# Varying an antibody Fv against antitoxin StbD

The target was StbD, the antitoxin of a bacterial toxin–antitoxin pair. The site comprised one face of a helix and several neighbouring loops, offering aromatic rings, exposed backbone and acidic side chains.

Target sequence, possibly a single domain: MANSFTARRQASLDQAERTGRANYHVAVSSRRTSSGTVPTLKVTRLSDERVIYPFQGHADMPFFENAQAAEDYAQAYGLQLVDGDIAVPE

Starting Fv: VH: QVQLVQSGAEVKKPGSSVKVSCKASGYTFNIGFVHWVRQAPGQGLEWIGVIDLLNDKTAYNQKFKGRATITADKSTSTAYMELSSLRSEDTAVYYCARRPLVSRRNPDGSMVWGQGTLVTVSS VL: QIQLTQSPSSLSASVGDRVTITCSASSSVKYIYWYQQKPGKAPKAWIYKTSNLASGVPSRFSGSGSGTDYTLTISSLQPEDFATYYCQQYEGYLTTFGGGTKVEIK

Here is the predicted structure of the unmutated complex.
């Protein structure tokens, strides 16, 4: 139903506000390679649509055994970038 | 800024073990990688291994696999490297080193190094 | 595992000389990092991601290269530049260092 999609979106926004990270979107995924599973990450500041990550010169991501490990790493990395930007905005 | 402070110099007998500590301050100790590197007198830098702070996964230079053990204690923000079955050739300065998380404002992902711990192995 | 070979292992030079240090990788690497080390001290970040100077590094230093062949260049050597320089690379969790290049006063 249309209300379930709207309610889910509002709950996600409420959680972000509660944690102090409401102004950011952290998108995580992973991809398999011959060397292992590589995390992917995009961090966007929503107020001005600035892409905090990736950027020219960012660090290479390490390889992991599986998608869960890679995505856990990407999530933790993304949240630390968010907290750093809250403290000293770009 | 990240600071890494290592434990003090040690004198050890052959066949014994040493455990060097590396305490991080001014930085979150729940994600990232801590590397250990040694340097024998008059010699170059030699990588020992690494620990992933998120999941405690380790990787070692094959030369040290079986003798080196790298661990971390997140409650004290401290990493450890233990080297067993010490020989005189293990006499070296042991460094911990860590890559900071990079951002557009702080783009330098070079290692930040501890001050080093001299381990002398002599009879 | 990728090996890094630095050349020369040592050199003697005079103040004002142009100095070039090379770092050759056994297979292609994405970036090379350079560290300066003086006796009794930990290595210091010097050049990151091949060509970017670390904070406080004088503009007479430069880095370049791609693939397997990388260089650190000092355009006009100064007394404070006498040190050992190391190259380094990352491959996932793995890292390796070059053997070092000691720059000595002539």
């Amino acid at each position: 139903m249309a209300n379930s999609f709207t309610a889910r979106r509002q709950a996600s926004l409420d959680q972000a506000e509660r944690t102090g990270r409401a102004n950011y979107h952290v998108a995580v995924s992973s991809r398999r390679t011959s060397s292992g599973t590589v995390p992917t990450l995009k961090v966007t500041r929503l107020s001005d649509e600035r892409v905090i990550y990736p950027f020219q010169g960012h660090a290479d991501m390490p390889f992991f055994e599986n998608a869960q490990a890679a995505e856990d790493y990407a999530q933790a990395y993304g949240l630390q970038l968010v907290d750093g930007d809250i403290a000293v905005p770009e | 800024q990240v600071q890494l402070v290592q434990s003090g110099a040690e004198v050890k007998k052959p066949g014994s073990s040493v455990k060097v500590s590396c305490k991080a301050s001014g930085y979150t100790f729940n994600i990232g990688f801590v590397h250990w590197v040694r340097q024998a007198p008059g010699q170059g830098l030699e990588w020992i291994g690494v620990i992933d702070l998120l999941n405690d996964k380790t990787a070692y230079n094959q030369k040290f696999k079986g003798r080196a053990t790298i661990t971390a204690d997140k409650s004290t923000s401290t990493a450890y490297m233990e080297l067993s079955s010490l020989r005189s050739e293990d006499t070296a300065v042991y460094y911990c080193a860590r890559r900071p998380l990079v951002s557009r404002r702080n783009p330098d992902g070079s290692m930040v190094w501890g001050q080093g711990t001299l381990v002398t192995v002599s009879s | 595992q990728i090996q890094l070979t630095q050349s020369p292992s040592s050199l003697s030079a005079s103040v004002g000389d142009r100095v070039t240090i090379t770092c050759s990788a056994s297979s292609s690497v994405k970036y090379i990092y350079w560290y300066q080390q003086k006796p009794g001290k930990a290595p210091k970040a010097w050049i990151y991601k091949t060509s970017n100077l670390a904070s406080g590094v004088p503009s007479r230093f430069s880095g370049s290269g791609s693939g397997t062949d990388y260089t650190l260049t000092i355009s006009s050597l100064q007394p404070e530049d006498f040190a050992t320089y190391y190259c380094q690379q990352y491959e996932g969790y793995l890292t390796t260092f070059g053997g070092g290049t000691k720059v000595e006063i002539k």

Residues are numbered sequentially along each chain, without an antibody numbering scheme. Every structure and every effect on binding described here was computed rather than measured. Each round tested mutations on the template, meaning the best design up to that point.

## The helix face and its flanking loops

Round 1 made heavy-chain F33M, and predicted affinity was preserved. The phenylalanine had rested against target P62 and Y73, whereas methionine reached only P62. The ring's contact with Y73 therefore seemed dispensable, but with nothing gained, the starting design remained the template.

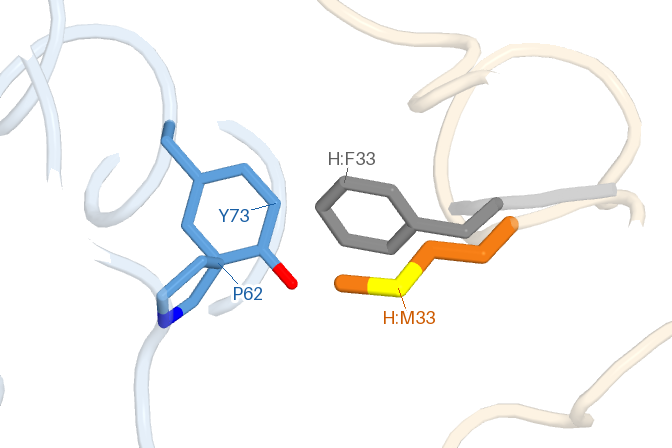
Heavy-chain F33M beside target P62 and Y73, with the old side chain gray, the new one orange and target residues blue. In every panel, a dashed line is a polar contact in that particular model; the text follows the consensus of the predictions, so the two can differ.

With heavy-chain T28P in round 2, the binder was predicted to hold the target just as firmly. Threonine had only grazed target Q80, and proline made no lasting contact, as suits a position at the rim of the interface. The mutation was not kept.

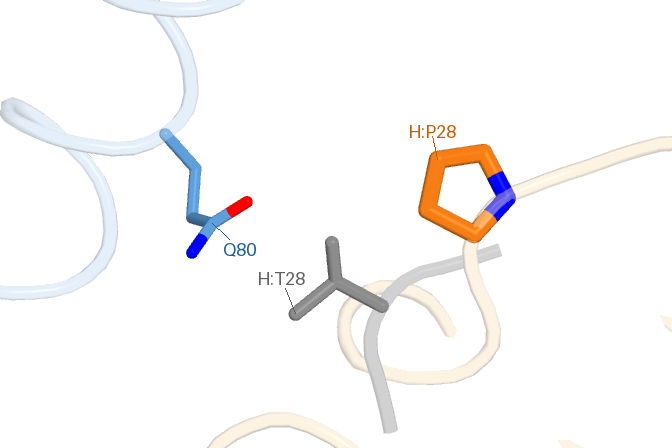
Heavy-chain T28P shown with target Q80.

With heavy-chain L54F introduced in round 3, computed affinity held steady. Phenylalanine retained leucine's contacts with target Y73 and A76 and added D72, while heavy-chain I31 lost touch with target Q80. The larger ring apparently fitted without net benefit, so the template stood.

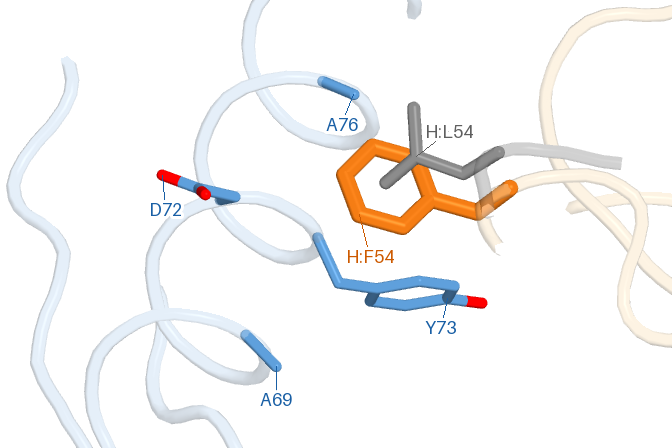
Heavy-chain L54F near target A69, D72, Y73 and A76.

The bottom line on round 4, heavy-chain D52F+R104L, was poorer predicted binding. Heavy-chain D52 had only brushed target F64. Heavy-chain R104, though close to the like charge of target R50, had hydrogen-bonded to the V51 backbone, lain against F55 and formed a salt bridge with E90. Leucine cannot make those polar interactions, but the variant could not be placed reliably, and neither mutation could be singled out. Both were dropped.

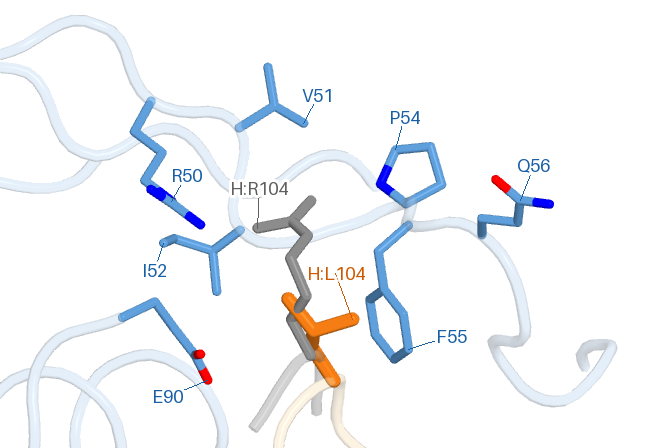
Heavy-chain R104L among target residues including R50, V51, F55 and E90.

Where heavy-chain L54I+V102N was made, in round 5, predicted affinity climbed, and the pair entered the template. Isoleucine touched target Y73 and Y77 in place of leucine's Y73 and A76. Asparagine gave up valine's contact with target F55, stayed against H58 and A59, and added a hydrogen bond to the A59 backbone. Heavy-chain D52 also gained a hydrogen bond to target Y73. This round alone could not apportion the credit.

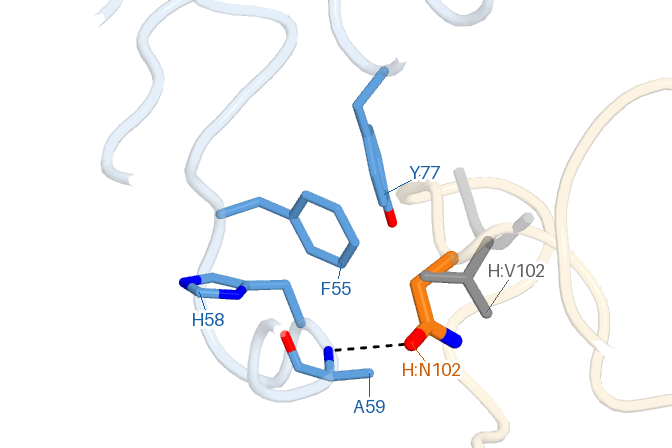
Heavy-chain V102N beside target F55, H58, A59 and Y77.

With heavy-chain N102V in round 6, the modelled binder held the target less firmly. Valine lost the hydrogen bond to target A59, although its own backbone bonded to Y77, and heavy-chain D52 let go of target Y73. This reversal isolated asparagine as the better residue, plausibly because a polar side chain suits the exposed loop backbone nearby. Asparagine stayed.

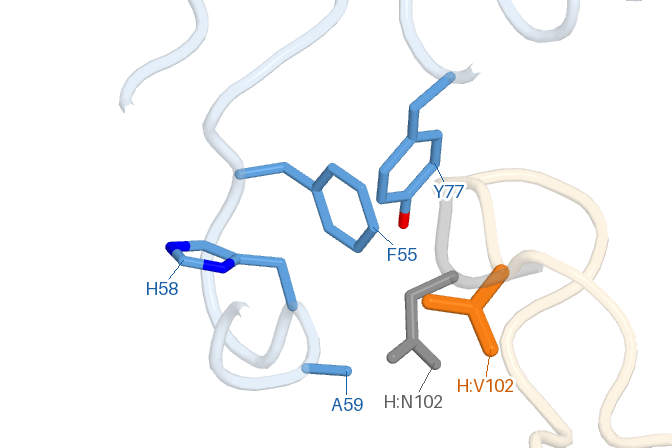
Heavy-chain N102V beside target F55, H58, A59 and Y77.

With heavy-chain I54L+K57R introduced in round 7, computed affinity rose, and both mutations were carried forward. The restored leucine spanned target Y73, A76 and Y77. Lysine had scarcely reached target E65, whereas arginine, with its broader charged tip, formed a salt bridge there. Fuller helix coverage, the charge pairing or both could have contributed.

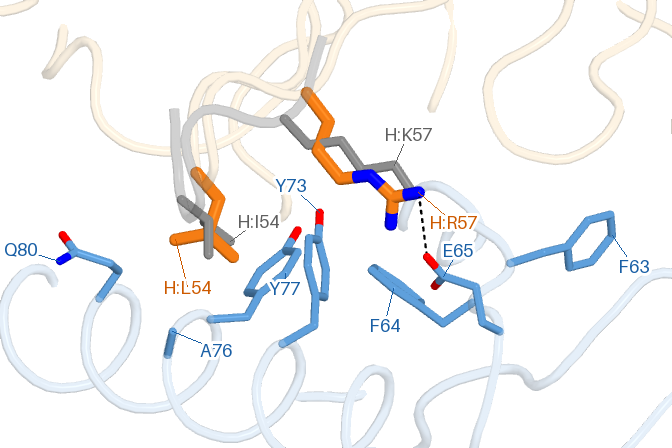
Heavy-chain I54L+K57R with target residues including E65, Y73, A76 and Y77.

## The target loops facing CDR-H3 and the light chain

For round 8, heavy-chain R104W + light-chain Y93E, the bottom line was unaffected binding in the prediction. Tryptophan lay against target V88 and E90, giving up arginine's bond to the V51 backbone but also removing a positive charge near R50. Glutamate largely lost tyrosine's contact with target P62. Gains and losses may have cancelled, and the template was unchanged.

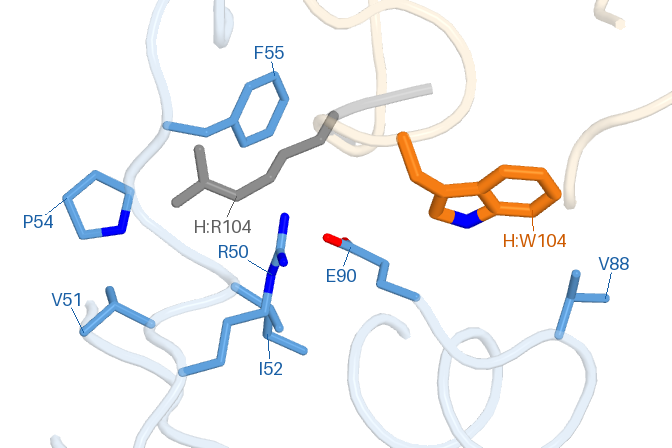
Heavy-chain R104W among target residues including R50, V51, V88 and E90.

Round 9 made heavy-chain S103T + light-chain G92K, and predicted affinity dropped sharply. Threonine, like serine, only skimmed target F55. Lysine pressed against target F63, where glycine had hardly made contact, and heavy-chain D52 lost its hold on target Y73. A long side chain in place of glycine may have disturbed the fit, though the threonine could not be ruled out. Neither was kept.

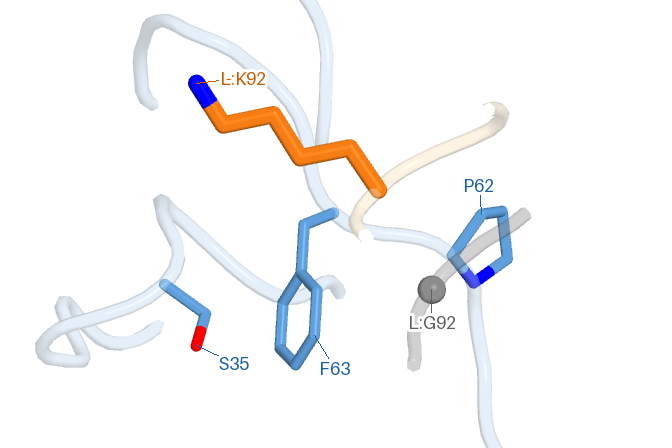
Light-chain G92K near target S35, P62 and F63.

With light-chain K49R in round 10, the binder was expected to hold the target about as firmly. Arginine preserved lysine's contact with target G57 and its bond to the H58 backbone, and added a salt bridge to D60. Exposed charge pairs often yield little because water competes for both partners, which may have applied here. The template kept lysine.

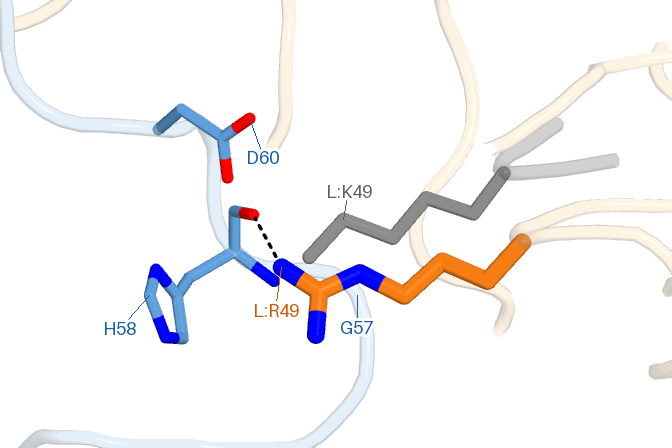
Light-chain K49R beside target G57, H58 and D60.

## CDR-H1 and the helix around target Q80

With heavy-chain I31F introduced in round 11, predicted affinity rose, and this variant became the template. Isoleucine had contacted target Y77 and Q80, and phenylalanine extended that patch to L81. Heavy-chain N30 lost its hydrogen bond to target Q80, while light-chain Y90 gained one to the target D60 backbone. The benefit belonged to this single mutation, probably because the ring covered more of the helix's hydrophobic face.

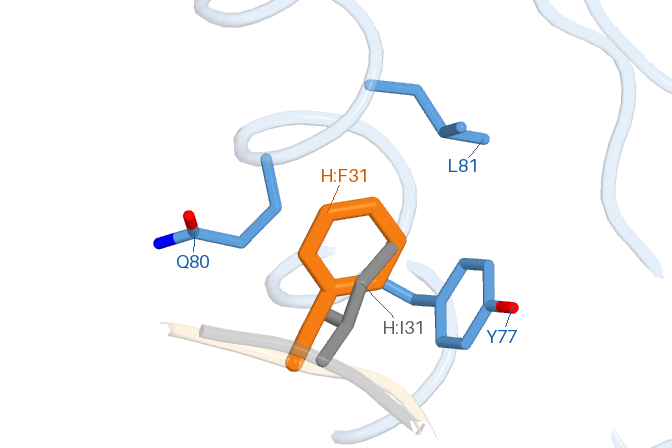
Heavy-chain I31F beside target Y77, Q80 and L81.

Round 12, heavy-chain F31S + light-chain K30N, came down to much poorer predicted binding. Serine touched only target Q80, giving up the ring's contacts with Y77 and L81. Asparagine replaced lysine's salt bridge to target D60 with a hydrogen bond. A cost for losing the ring would agree with round 11, but the lost charge may also have mattered. The pair was discarded.

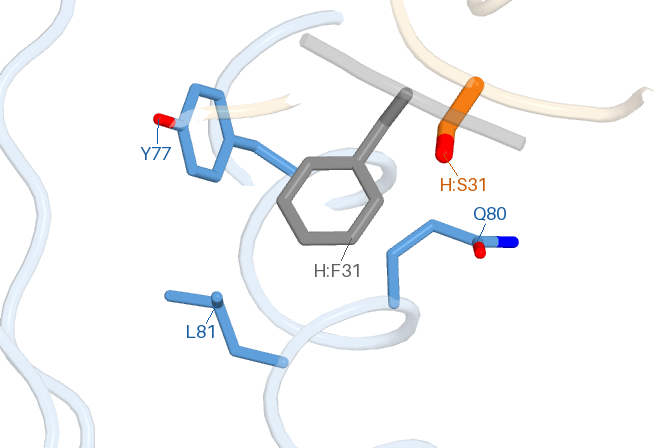
Heavy-chain F31S beside target Y77, Q80 and L81.

## Between the target's F55 loop and Y73

Where heavy-chain N102V+S103T was made, in round 13, computed affinity declined, so the template stood. In that template, heavy-chain N102 only grazed the target, while its neighbour S103 lay against target F55 and hydrogen-bonded to E90. Valine settled against target F55, H58 and A59, but threonine lost the E90 bond. The binder also shifted, separating heavy-chain F31 from target L81 and heavy-chain D52 from target Y73. Valine's extra packing apparently did not compensate.

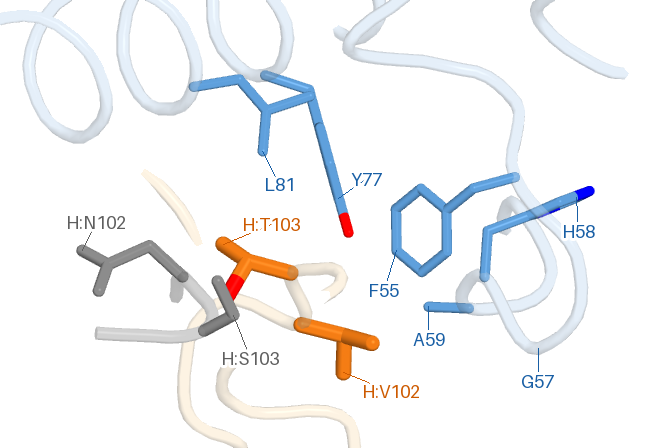
Heavy-chain N102V+S103T near target F55, H58, A59 and L81, with the old binder laid onto the new pose.

With heavy-chain L54W + light-chain E91W in round 14, the binder was predicted to hold the target far less firmly. Leucine had fitted against target Y73, A76 and Y77, while glutamate had hydrogen-bonded to S35 and touched F63. No dependable arrangement emerged for the variant, so crowding by one or both tryptophans remained a conjecture. Neither was retained.

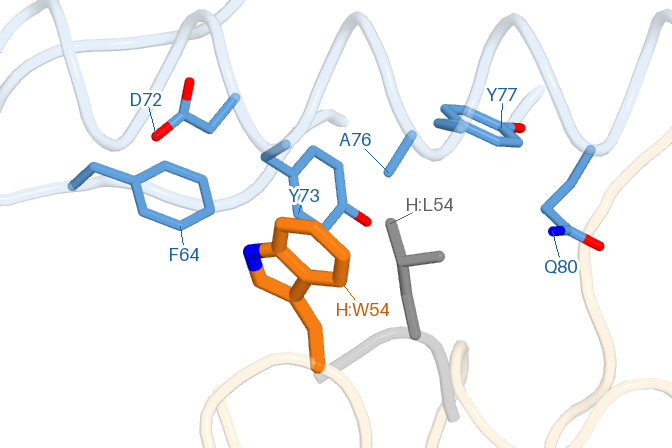
Heavy-chain L54W with target residues including Y73, A76 and Y77.

With heavy-chain P107S + light-chain Y90W introduced in round 15, modelled affinity fell steeply. Proline had brushed target G57, whereas serine met F55. Tryptophan touched target A59 but lost tyrosine's hydrogen bond to the D60 backbone. The binder moved, taking heavy-chain F31 off target Y77 and L81. Either a loosened CDR-H3 or the bulkier light-chain ring could have been responsible, and both mutations were dropped.

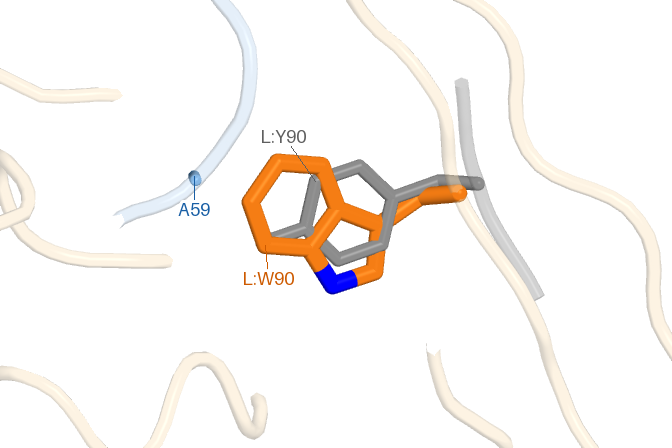
Light-chain Y90W near target A59, with the old binder laid onto the new pose.

The bottom line on round 16, heavy-chain N102D, was essentially unchanged predicted binding. Asparagine had skimmed target F55 and E90, and aspartate just as lightly touched F55 and L81. The earlier bond to target A59 was absent from both, so the preference over valine may have reflected polarity or shape more than any one bond. Asparagine remained in the template.

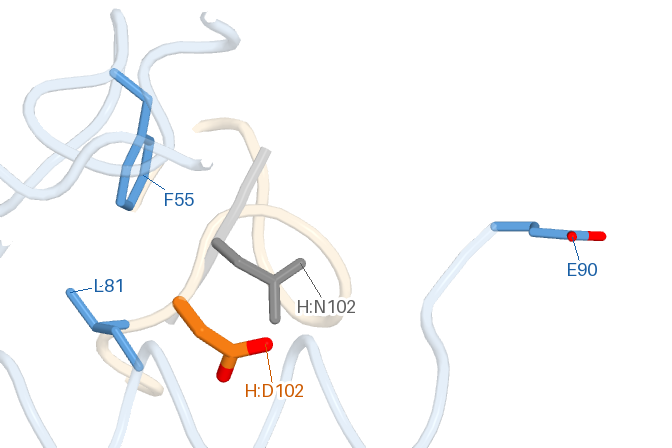
Heavy-chain N102D near target F55, L81 and E90.

Round 17 made heavy-chain D52N+D108Y, and predicted affinity plunged. Heavy-chain D52 had rested against target Y73 and hydrogen-bonded to it, whereas asparagine merely grazed F64. Heavy-chain D108 had been marginally in touch with target G57, and tyrosine found no stable partner. The binder shifted as well. A carboxylate may accept the target tyrosine's hydrogen bond better than an amide does, but an altered CDR-H3 could also explain the loss. The template stood.

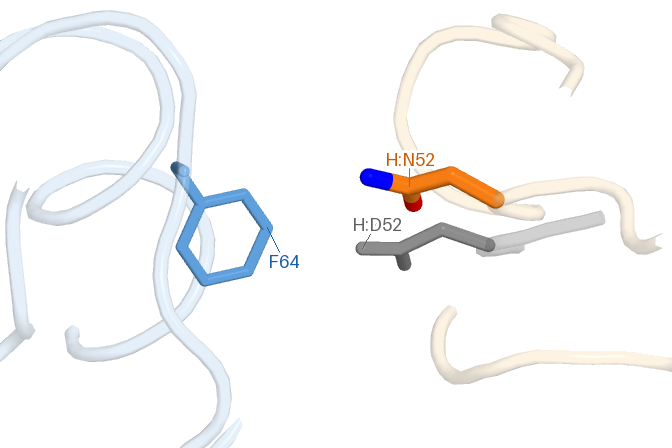
Heavy-chain D52N near target F64, with the old binder laid onto the new pose.

With heavy-chain N30S + light-chain Y48R in round 18, the modelled binder held the target about as firmly. Serine hydrogen-bonded to target Q80, which asparagine had only brushed. Arginine gave up most of the framework tyrosine's contact with target Q56 and G57, and the light chain lost polar links to target Q56, H58 and D60. The contacts did not explain why this cost so little. Neither mutation was adopted.

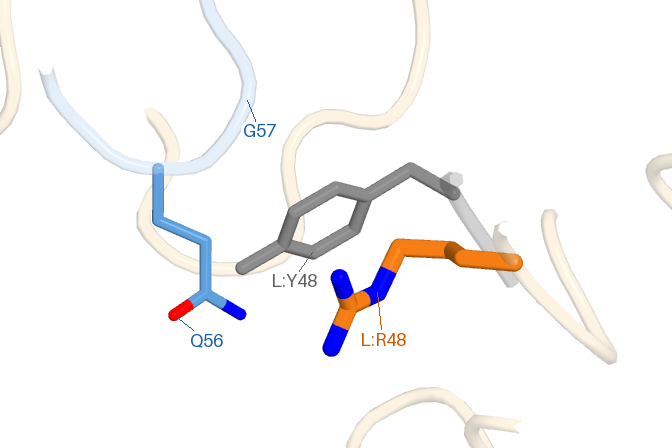
Light-chain Y48R beside target Q56 and G57.

## The interface as a whole

The best design was the template from round 11. It differed from the start by heavy-chain I31F+K57R+V102N and ranked far above it in predicted binding, with a confidently modelled interface.

Its sequence: VH: QVQLVQSGAEVKKPGSSVKVSCKASGYTFNFGFVHWVRQAPGQGLEWIGVIDLLNDRTAYNQKFKGRATITADKSTSTAYMELSSLRSEDTAVYYCARRPLNSRRNPDGSMVWGQGTLVTVSS VL: QIQLTQSPSSLSASVGDRVTITCSASSSVKYIYWYQQKPGKAPKAWIYKTSNLASGVPSRFSGSGSGTDYTLTISSLQPEDFATYYCQQYEGYLTTFGGGTKVEIK

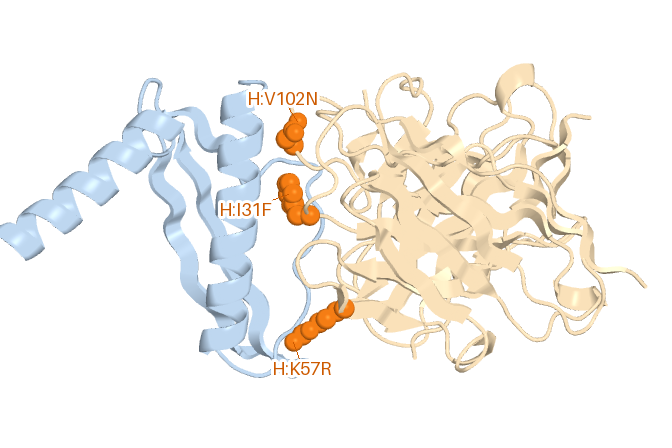
The whole complex, with the target pale blue, the binder pale orange and the side chains of heavy-chain I31F+K57R+V102N as orange spheres.

On the target helix, the predictions favored hydrophobic coverage: phenylalanine at heavy-chain 31 against Y77, Q80 and L81, and leucine at heavy-chain 54 against Y73, A76 and Y77, where phenylalanine was also tolerated. Beside them, heavy-chain D52 hydrogen-bonded to target Y73, a link missing from several poorer variants. Arginine at heavy-chain 57 came with an improvement but was never tested alone, and in the best design it lay against target F64 instead of pairing with E65.

Along the target loops, the predictions favored asparagine or aspartate over valine at heavy-chain 102. The best design also set heavy-chain S103 and R104 against target E90, light-chain K30 and Y90 against target D60, and light-chain E91 against target S35, suggesting a place for side chains with polar tips, although heavy-chain R104 was replaceable in one pairing.

The predictions argued against shrinking heavy-chain F31, replacing heavy-chain D52, putting threonine at heavy-chain 103 or tryptophan at heavy-chain 54, and adding bulk at light-chain 90 to 92. Each of those warnings came from paired mutations and is correspondingly tentative. Overall, the favored binder covered the helix with hydrophobic side chains and met the loops with polar ones.